An arginine on one helix of the target, a DUF4351 domain-containing protein from Oscillatoriales, lay against both chains of the starting antibody Fv. Every structure and binding outcome described here was computed rather than measured.

Target sequence: MELSPLYLERLENATQQGIQQGQRLMVEGMLQAKFGEVDAELSAIIDPLLLIPPLDMSRLIYQLSREELLARVRNPN

Starting Fv, numbered sequentially along each chain: VH: EVQLQQSGAELVKPGASVKLSCTASGFNVRSNFVHWVKQRPEKGLEWIGRIIAGNGGAKYDPKFQDKATITADTSSNTAYLQLSSLTSEDTAVYYCAGERYLNLHYWGQGTTLTVSS VL: DIQMTQSPASLSASVGETVTITCRASGNIYKALAWYQQKQGKSPQLLVYNANNLADGVPSRFSGSGSGTQYSLKINSLQPEDFGSYYCQHYDFYPYTFGGGTKLEIK

Predicted complex (target, then binder):
Amino acid sequence: MELSPLYLERLENATQQGIQQGQRLMVEGMLQAKFGEVDAELSAIIDPLLLIPPLDMSRLIYQLSREELLARVRNPN
Amino acid sequence: EVQLQQSGAELVKPGASVKLSCTASGFNVRSNFVHWVKQRPEKGLEWIGRIIAGNGGAKYDPKFQDKATITADTSSNTAYLQLSSLTSEDTAVYYCAGERYLNLHYWGQGTTLTVSS
Amino acid sequence: DIQMTQSPASLSASVGETVTITCRASGNIYKALAWYQQKQGKSPQLLVYNANNLADGVPSRFSGSGSGTQYSLKINSLQPEDFGSYYCQHYDFYPYTFGGGTKLEIK
Repeated sequence: MELSPLYLERLENATQQGIQQGQRLMVEGMLQAKFGEVDAELSAIIDPLLLIPPLDMSRLIYQLSREELLARVRNPN
Repeated sequence: EVQLQQSGAELVKPGASVKLSCTASGFNVRSNFVHWVKQRPEKGLEWIGRIIAGNGGAKYDPKFQDKATITADTSSNTAYLQLSSLTSEDTAVYYCAGERYLNLHYWGQGTTLTVSS
Repeated sequence: DIQMTQSPASLSASVGETVTITCRASGNIYKALAWYQQKQGKSPQLLVYNANNLADGVPSRFSGSGSGTQYSLKINSLQPEDFGSYYCQHYDFYPYTFGGGTKLEIK
């Protein structure tokens, strides 16, 4: 049985890209559902939000006002 | 390492007001919530409210909305709890706590407030 | 508002025993549940968050479990330093509320 190491690596990469794309679409959907339009300020925090563990990220989006969320995520230092 | 340093013990008379402080290091109050918690021996822990100084407001448990005022000063990296119209029911230890995704991850050492005539 | 009912209020146990403390929420809190330990004269310390995640530096003999309205903290093989008070707290929606506490005493 010969399975190419390169093929297995390519399959894993495509799977991870799909997961990342799905997570991004979910975050965009959550922001739109809660705040309506995803404007430039909200769009700018999507990548920072994706670095937070999904359950914790979901709780922040669910509970925080727009201004609280921007303050909490946009400048985390 | 995150540290929350609280102001010292207070002995005050009924009817007065007091302002307790919580100075953070390793943790920026502009972008991190600070919570306040009250502890009386027989009543356990009670959540008072929270604040994030970077354009977020304070939020309170309704039980404390007319008693407590939570503020923060980003230049000194300090959160404050002001308690008004003090009564013996306000005698307690008050903690500030820093959150990590809404749980109370970092705790100050507590400030003992005694309200006595 | 969500009310947290914690039991037992006090518990006596010996070193080496396994104990379980429970916490019931009056409504679904979706695993937004933390456990804190408070030793006499000290500040509370986070043990568990999101119902079953150990905080950094917490020994593996501690574990949290549960979902919906029912949650538990289990302490395997009790050590002398584990005696003190334990509190659950939900943070699903404000106001955040604590359980009444459990005092764990050495038998």

That arginine, R59, shared a largely helical surface with L60, Q63, E68 and R72. The light chain hydrogen-bonded to target D56, R59 and Q63, while the heavy chain packed from target I52 to the C-terminal tail. Each mutant was made from, and compared with, the working design, meaning the best one so far.

## Heavy I52→H

Heavy I52, in CDR-H2, packed against target E68, A71 and R72. Swapping it for histidine made binding far less likely, by the model. No reliable pose emerged, suggesting that a polar ring fitted poorly against the alanine and the aliphatic stems of its charged neighbours.

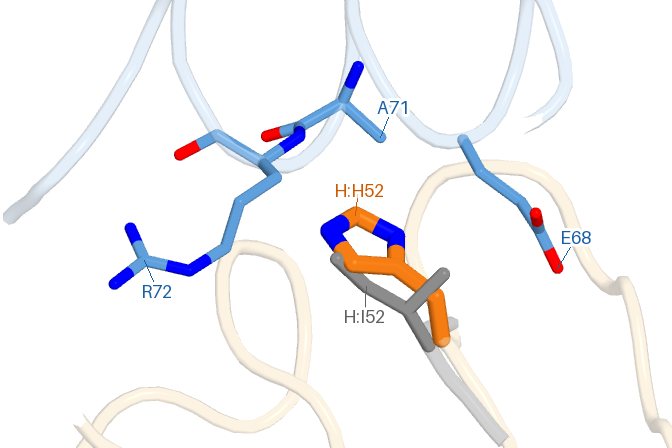
Heavy I52→H laid onto the earlier pose, with the old side chain gray, the new one orange and target E68, A71 and R72 blue. Dashes in these pictures mark polar contacts in a single prediction; the text follows the consensus of the predictions, so the two can differ.

## Light Y94→N

Light Y94, in CDR-L3, only grazed target Q63. With asparagine there, the mutant was predicted to be more likely to bind and became the working design. N94 made no steady target contact, so the contacts left the gain unexplained.

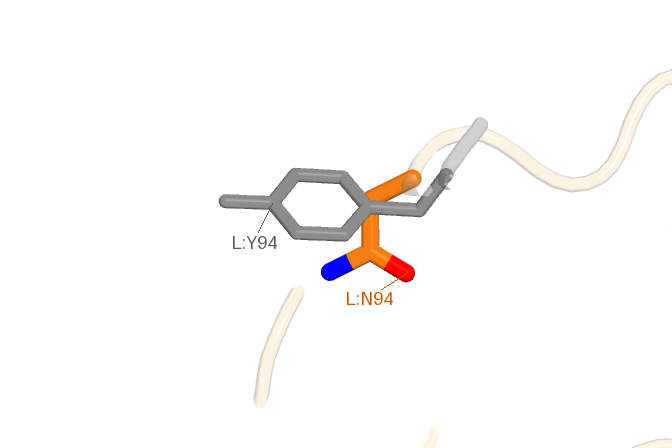
Light Y94→N, with no target residue close enough to draw.

## Heavy F33→E and N55→R

Heavy F33, in CDR-H1, packed on target L64, E68 and R72, while heavy N55, in CDR-H2, brushed E67 and A71. The model judged the glutamate and arginine mutant far less likely to bind. It could not be placed confidently. Replacing a packed ring with an acid near target E68 was a plausible cause, although neither swap was isolated.

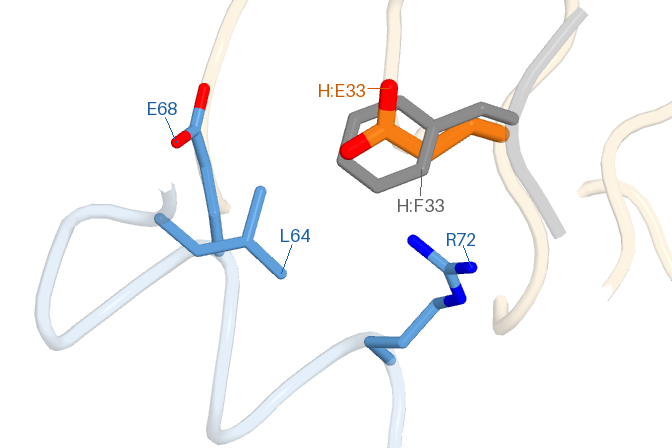
Heavy F33→E beside target L64, E68 and R72.

## Heavy G57→S

Heavy G57, in CDR-H2, had no steady target contact. Serine left the mutant about as likely to bind, by the model, and was not kept. It too stayed clear of the target.

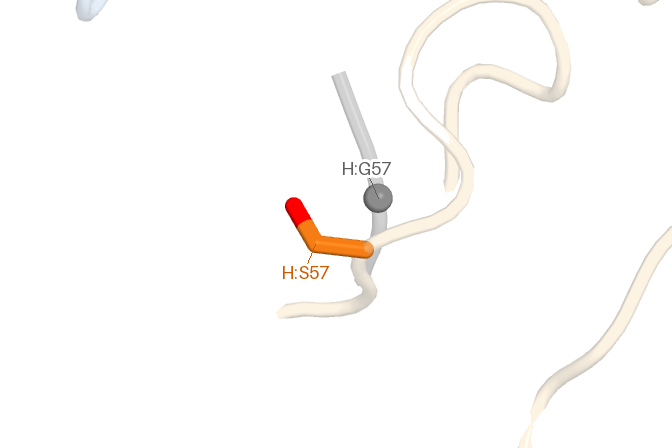
Heavy G57→S, with no target residue within drawing range.

## Heavy I52→Y and light D92→Y

Tyrosines replaced heavy I52, which lay on target E68, A71 and R72, and light D92, whose backbone hydrogen-bonded to Q63. Predicted binding became far less likely. No dependable pose was found. Crowding at heavy 52 would agree with the histidine result, but the light swap may have contributed.

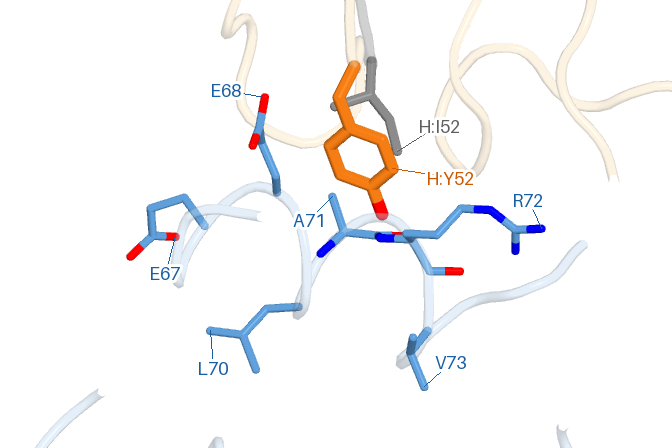
Heavy I52→Y laid onto the earlier pose, near target E67, E68, A71 and R72.

## Heavy S31→T and F33→E

Heavy S31 hydrogen-bonded to the backbone of target N75, and heavy F33 covered L64, E68 and R72. With threonine and glutamate in their places, the mutant was far less likely to bind, by the model. Its pose was again unresolved, casting suspicion on the recurring F33→E without proving it responsible.

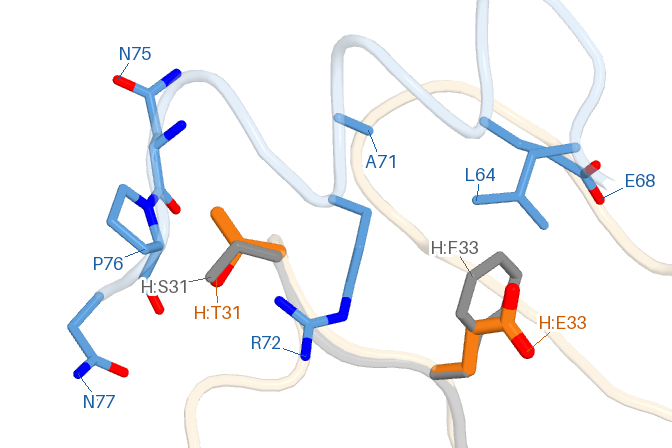
Heavy S31→T and F33→E laid onto the earlier pose, near target L64, E68, R72 and N75.

## Heavy Y101→I and light D92→V

Heavy Y101, in CDR-H3, packed on target I52, D56 and L60, and light D92 bonded to Q63 through its backbone. Isoleucine and valine made binding far less likely in the prediction. V92 retained the backbone bond, but I101 no longer reached target I52, and light-chain packing on target L55 and R59 loosened. The shorter side chain at heavy 101 was the likelier cause, though untested alone.

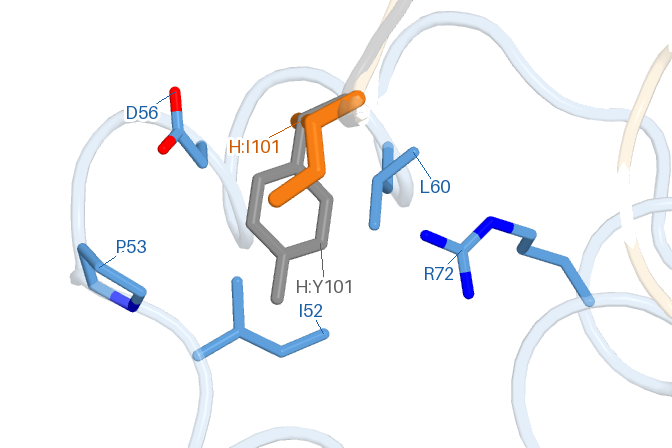
Heavy Y101→I beside target I52, D56 and L60.

## Heavy Y101→H

Histidine alone next replaced heavy Y101 over target I52, D56 and L60. By the model, this mutant was far less likely to bind. H101 kept I52 and D56 but lost L60. Neither replacement spanned the whole patch, which apparently called for a large aromatic ring.

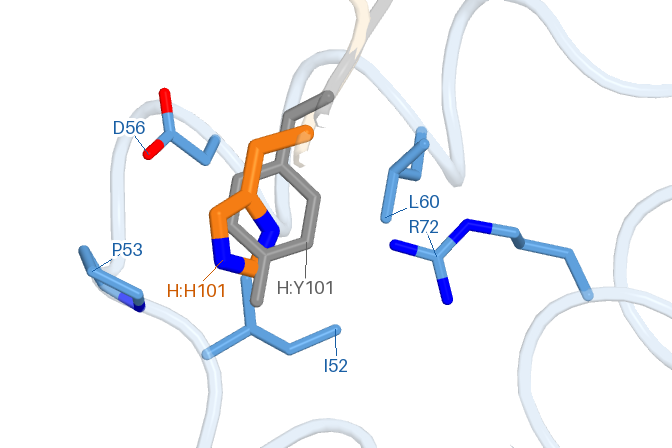
Heavy Y101→H beside target I52, D56 and L60.

## Heavy S31→N

Heavy S31, bonded to the target N75 backbone, was swapped for asparagine. The predicted likelihood of binding hardly moved, and the working design stood. N31 merely skimmed target A71, R72, N75 and N77, so the serine's bond seemed dispensable.

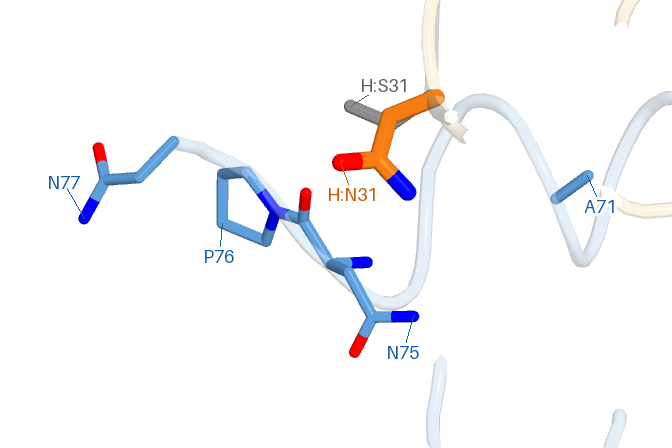
Heavy S31→N near target A71, N75, P76 and N77.

## Heavy S31→N and light Y30→Q

The same swap at heavy S31 was paired with glutamine at light Y30, a CDR-L1 residue whose backbone bonded to target R59. This mutant was more likely to bind, by the model, and both swaps were carried forward. Heavy N31 now hydrogen-bonded to the target A71 backbone and Q30 preserved the R59 bond, although light Y91 stopped packing on R59. Since S31→N alone had been neutral, the gain probably came from Y30→Q or the combination.

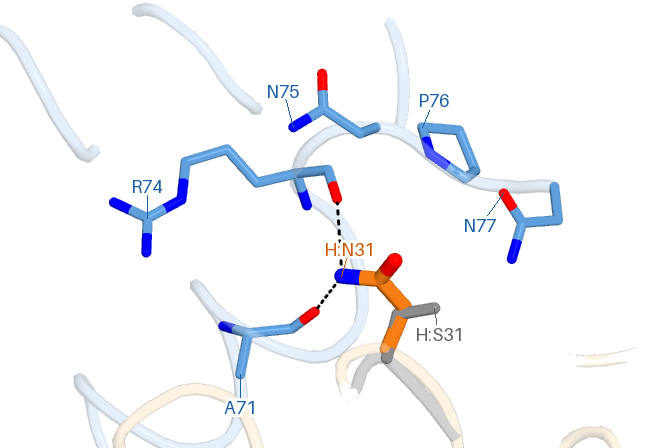
Heavy S31→N near target A71, R74 and N75.

## Heavy N31→P and K59→R

Heavy N31, bonded to target A71, became proline, and heavy K59, salt-bridged to E68, became arginine. The model rated binding less likely. Proline packed on target R72, arginine kept the bridge, and heavy E99 gained a bridge to R72. However, proline could not donate the A71 bond, and the backbone bonds from heavy R100 to R72 and light K31 to target R59 vanished. These losses may have outweighed the gains.

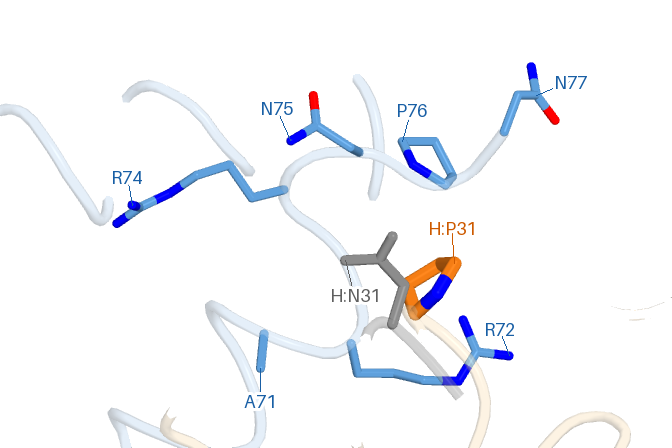
Heavy N31→P near target A71, R72 and N75.

## Heavy I52→V

Valine shortened heavy I52, which rested on target E68, A71 and R72. The mutant was less likely to bind, by the model. V52 scarcely reached A71, and heavy R100 lost its bond to R72. With rings apparently too bulky and valine too short, isoleucine seemed the closest fit.

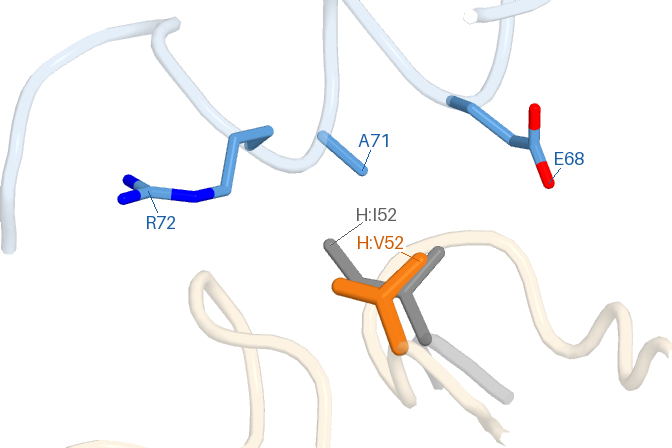
Heavy I52→V beside target E68, A71 and R72.

## Light Y91→E

Light Y91, in CDR-L3, bonded to target Q63 through its backbone. Glutamate there made predicted binding far less likely. E91 formed a salt bridge with target R59, but the Q63 bonds from light 91 and 92 disappeared, with light F93 supplying one instead. Heavy Y101 also left L60, and heavy R100 released R72. The charge pair apparently came at the cost of the wider fit.

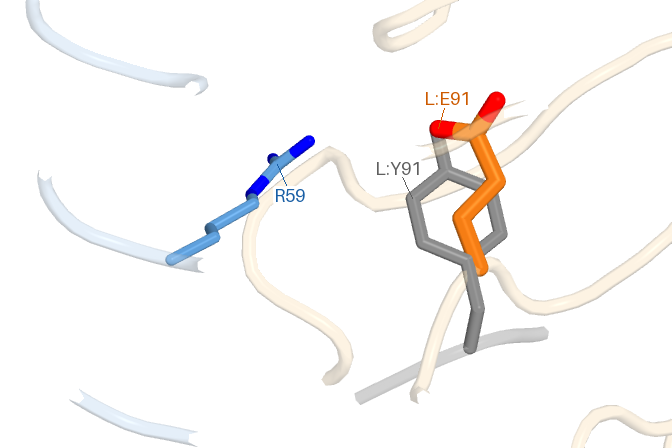
Light Y91→E beside target R59.

## Heavy N28→S and N32→W

In CDR-H1, heavy N28 and N32 lightly touched target N77 and R72, respectively. Serine and tryptophan gave a mutant far less likely to bind, by the model. No convincing pose remained. The bulky indole may have distorted the loop, but the swaps were not separated.

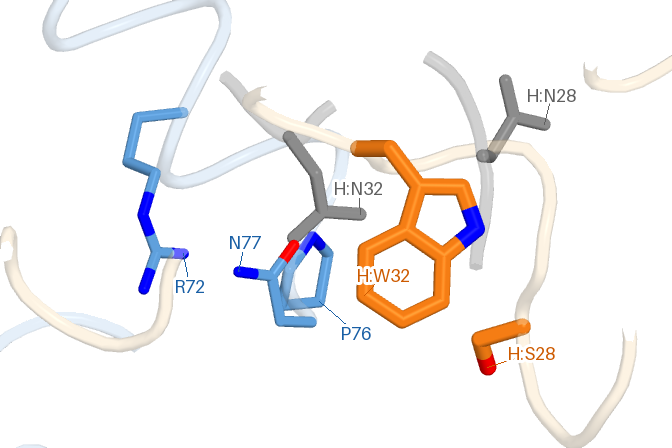
Heavy N28→S and N32→W near target R72, P76 and N77.

## Heavy N55→A and light K31→G

Heavy N55, by now hydrogen-bonded to target E67, became alanine, and light K31, whose backbone bonded to target R59, became glycine. Binding was more likely, by the model, and this mutant became the working design. A55 packed on E67 and E68, and G31 kept the backbone bond, though heavy F33 slipped off R72. Either the new packing or removing a positive charge near R59 could have helped.

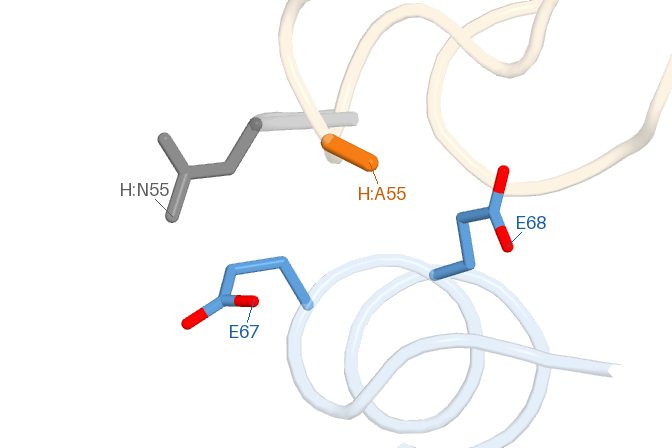
Heavy N55→A beside target E67 and E68.

## Heavy R100→F and L102→I

In CDR-H3, the heavy R100 backbone bonded to target R72, and heavy L102 packed on R59, L60 and Q63. Phenylalanine and isoleucine left the mutant less likely to bind in the model. F100 had no steady contact, I102 lost Q63, and heavy Y101 lost L60. Either swap might have shifted the loop.

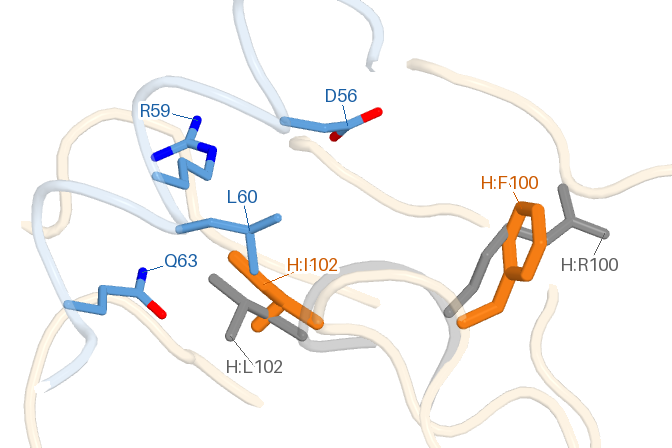
Heavy R100→F and L102→I near target D56, R59, L60 and Q63.

## Heavy A58→V and H105→Y

Neither heavy A58 nor heavy H105 steadily contacted the target. With valine and tyrosine, the model found binding about equally likely, and neither was retained. Both stayed off the interface, probably explaining the indifference.

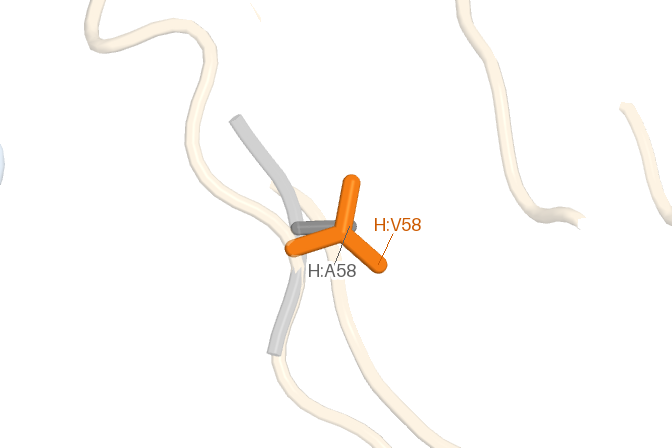
Heavy A58→V, with no target residue near enough to show.

## Light F93→E

Light F93, which just touched target Q63, was swapped for glutamate. The mutant was no more or less likely to bind, by the model, and was set aside. E93 was equally peripheral, suggesting that this side chain mattered little.

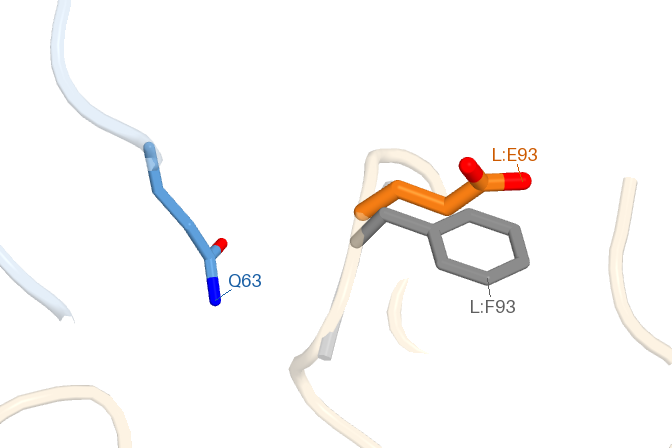
Light F93→E near target Q63.

## The design and its site

The best design combined heavy S31→N and N55→A with light Y30→Q, K31→G and Y94→N. By the model it was far more likely to bind than the starting Fv, although its interface was predicted with only moderate confidence.

Final sequence: VH: EVQLQQSGAELVKPGASVKLSCTASGFNVRNNFVHWVKQRPEKGLEWIGRIIAGAGGAKYDPKFQDKATITADTSSNTAYLQLSSLTSEDTAVYYCAGERYLNLHYWGQGTTLTVSS VL: DIQMTQSPASLSASVGETVTITCRASGNIQGALAWYQQKQGKSPQLLVYNANNLADGVPSRFSGSGSGTQYSLKINSLQPEDFGSYYCQHYDFNPYTFGGGTKLEIK

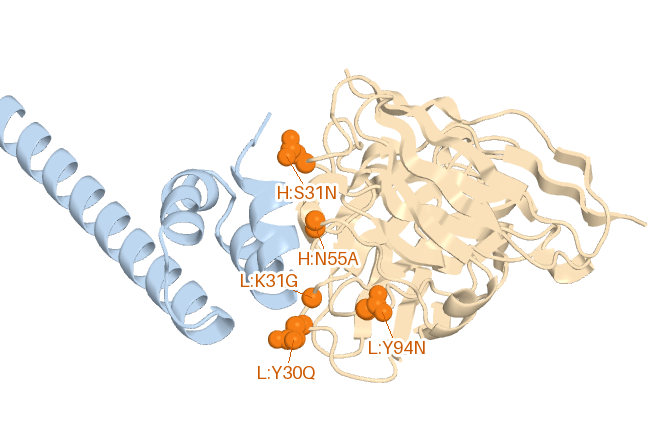
The final complex, with the target pale blue, the binder pale orange and the changed side chains as orange spheres.

The predictions favored close-fitting heavy-chain packing: isoleucine at 52 against target E68, A71 and R72, tyrosine at 101 across target I52, D56 and L60, and, on less direct evidence, phenylalanine at 33 and leucine at 102. Asparagine at heavy 31, alanine at 55 and a basic residue at 59 suited the stretch from target E67 to A71.

The light chain held target R59 and Q63 largely through backbone bonds, supported by light N50 and Y96. Smaller side chains were favored or tolerated at light 30, 31 and 94, whereas light 91 preferred tyrosine to an acid. The predictions argued against resizing heavy 52, shrinking heavy 101, and probably placing an acid at heavy 33 or a bulky ring at heavy 32. They also disfavored gaining a salt bridge at the expense of existing packing and backbone bonds.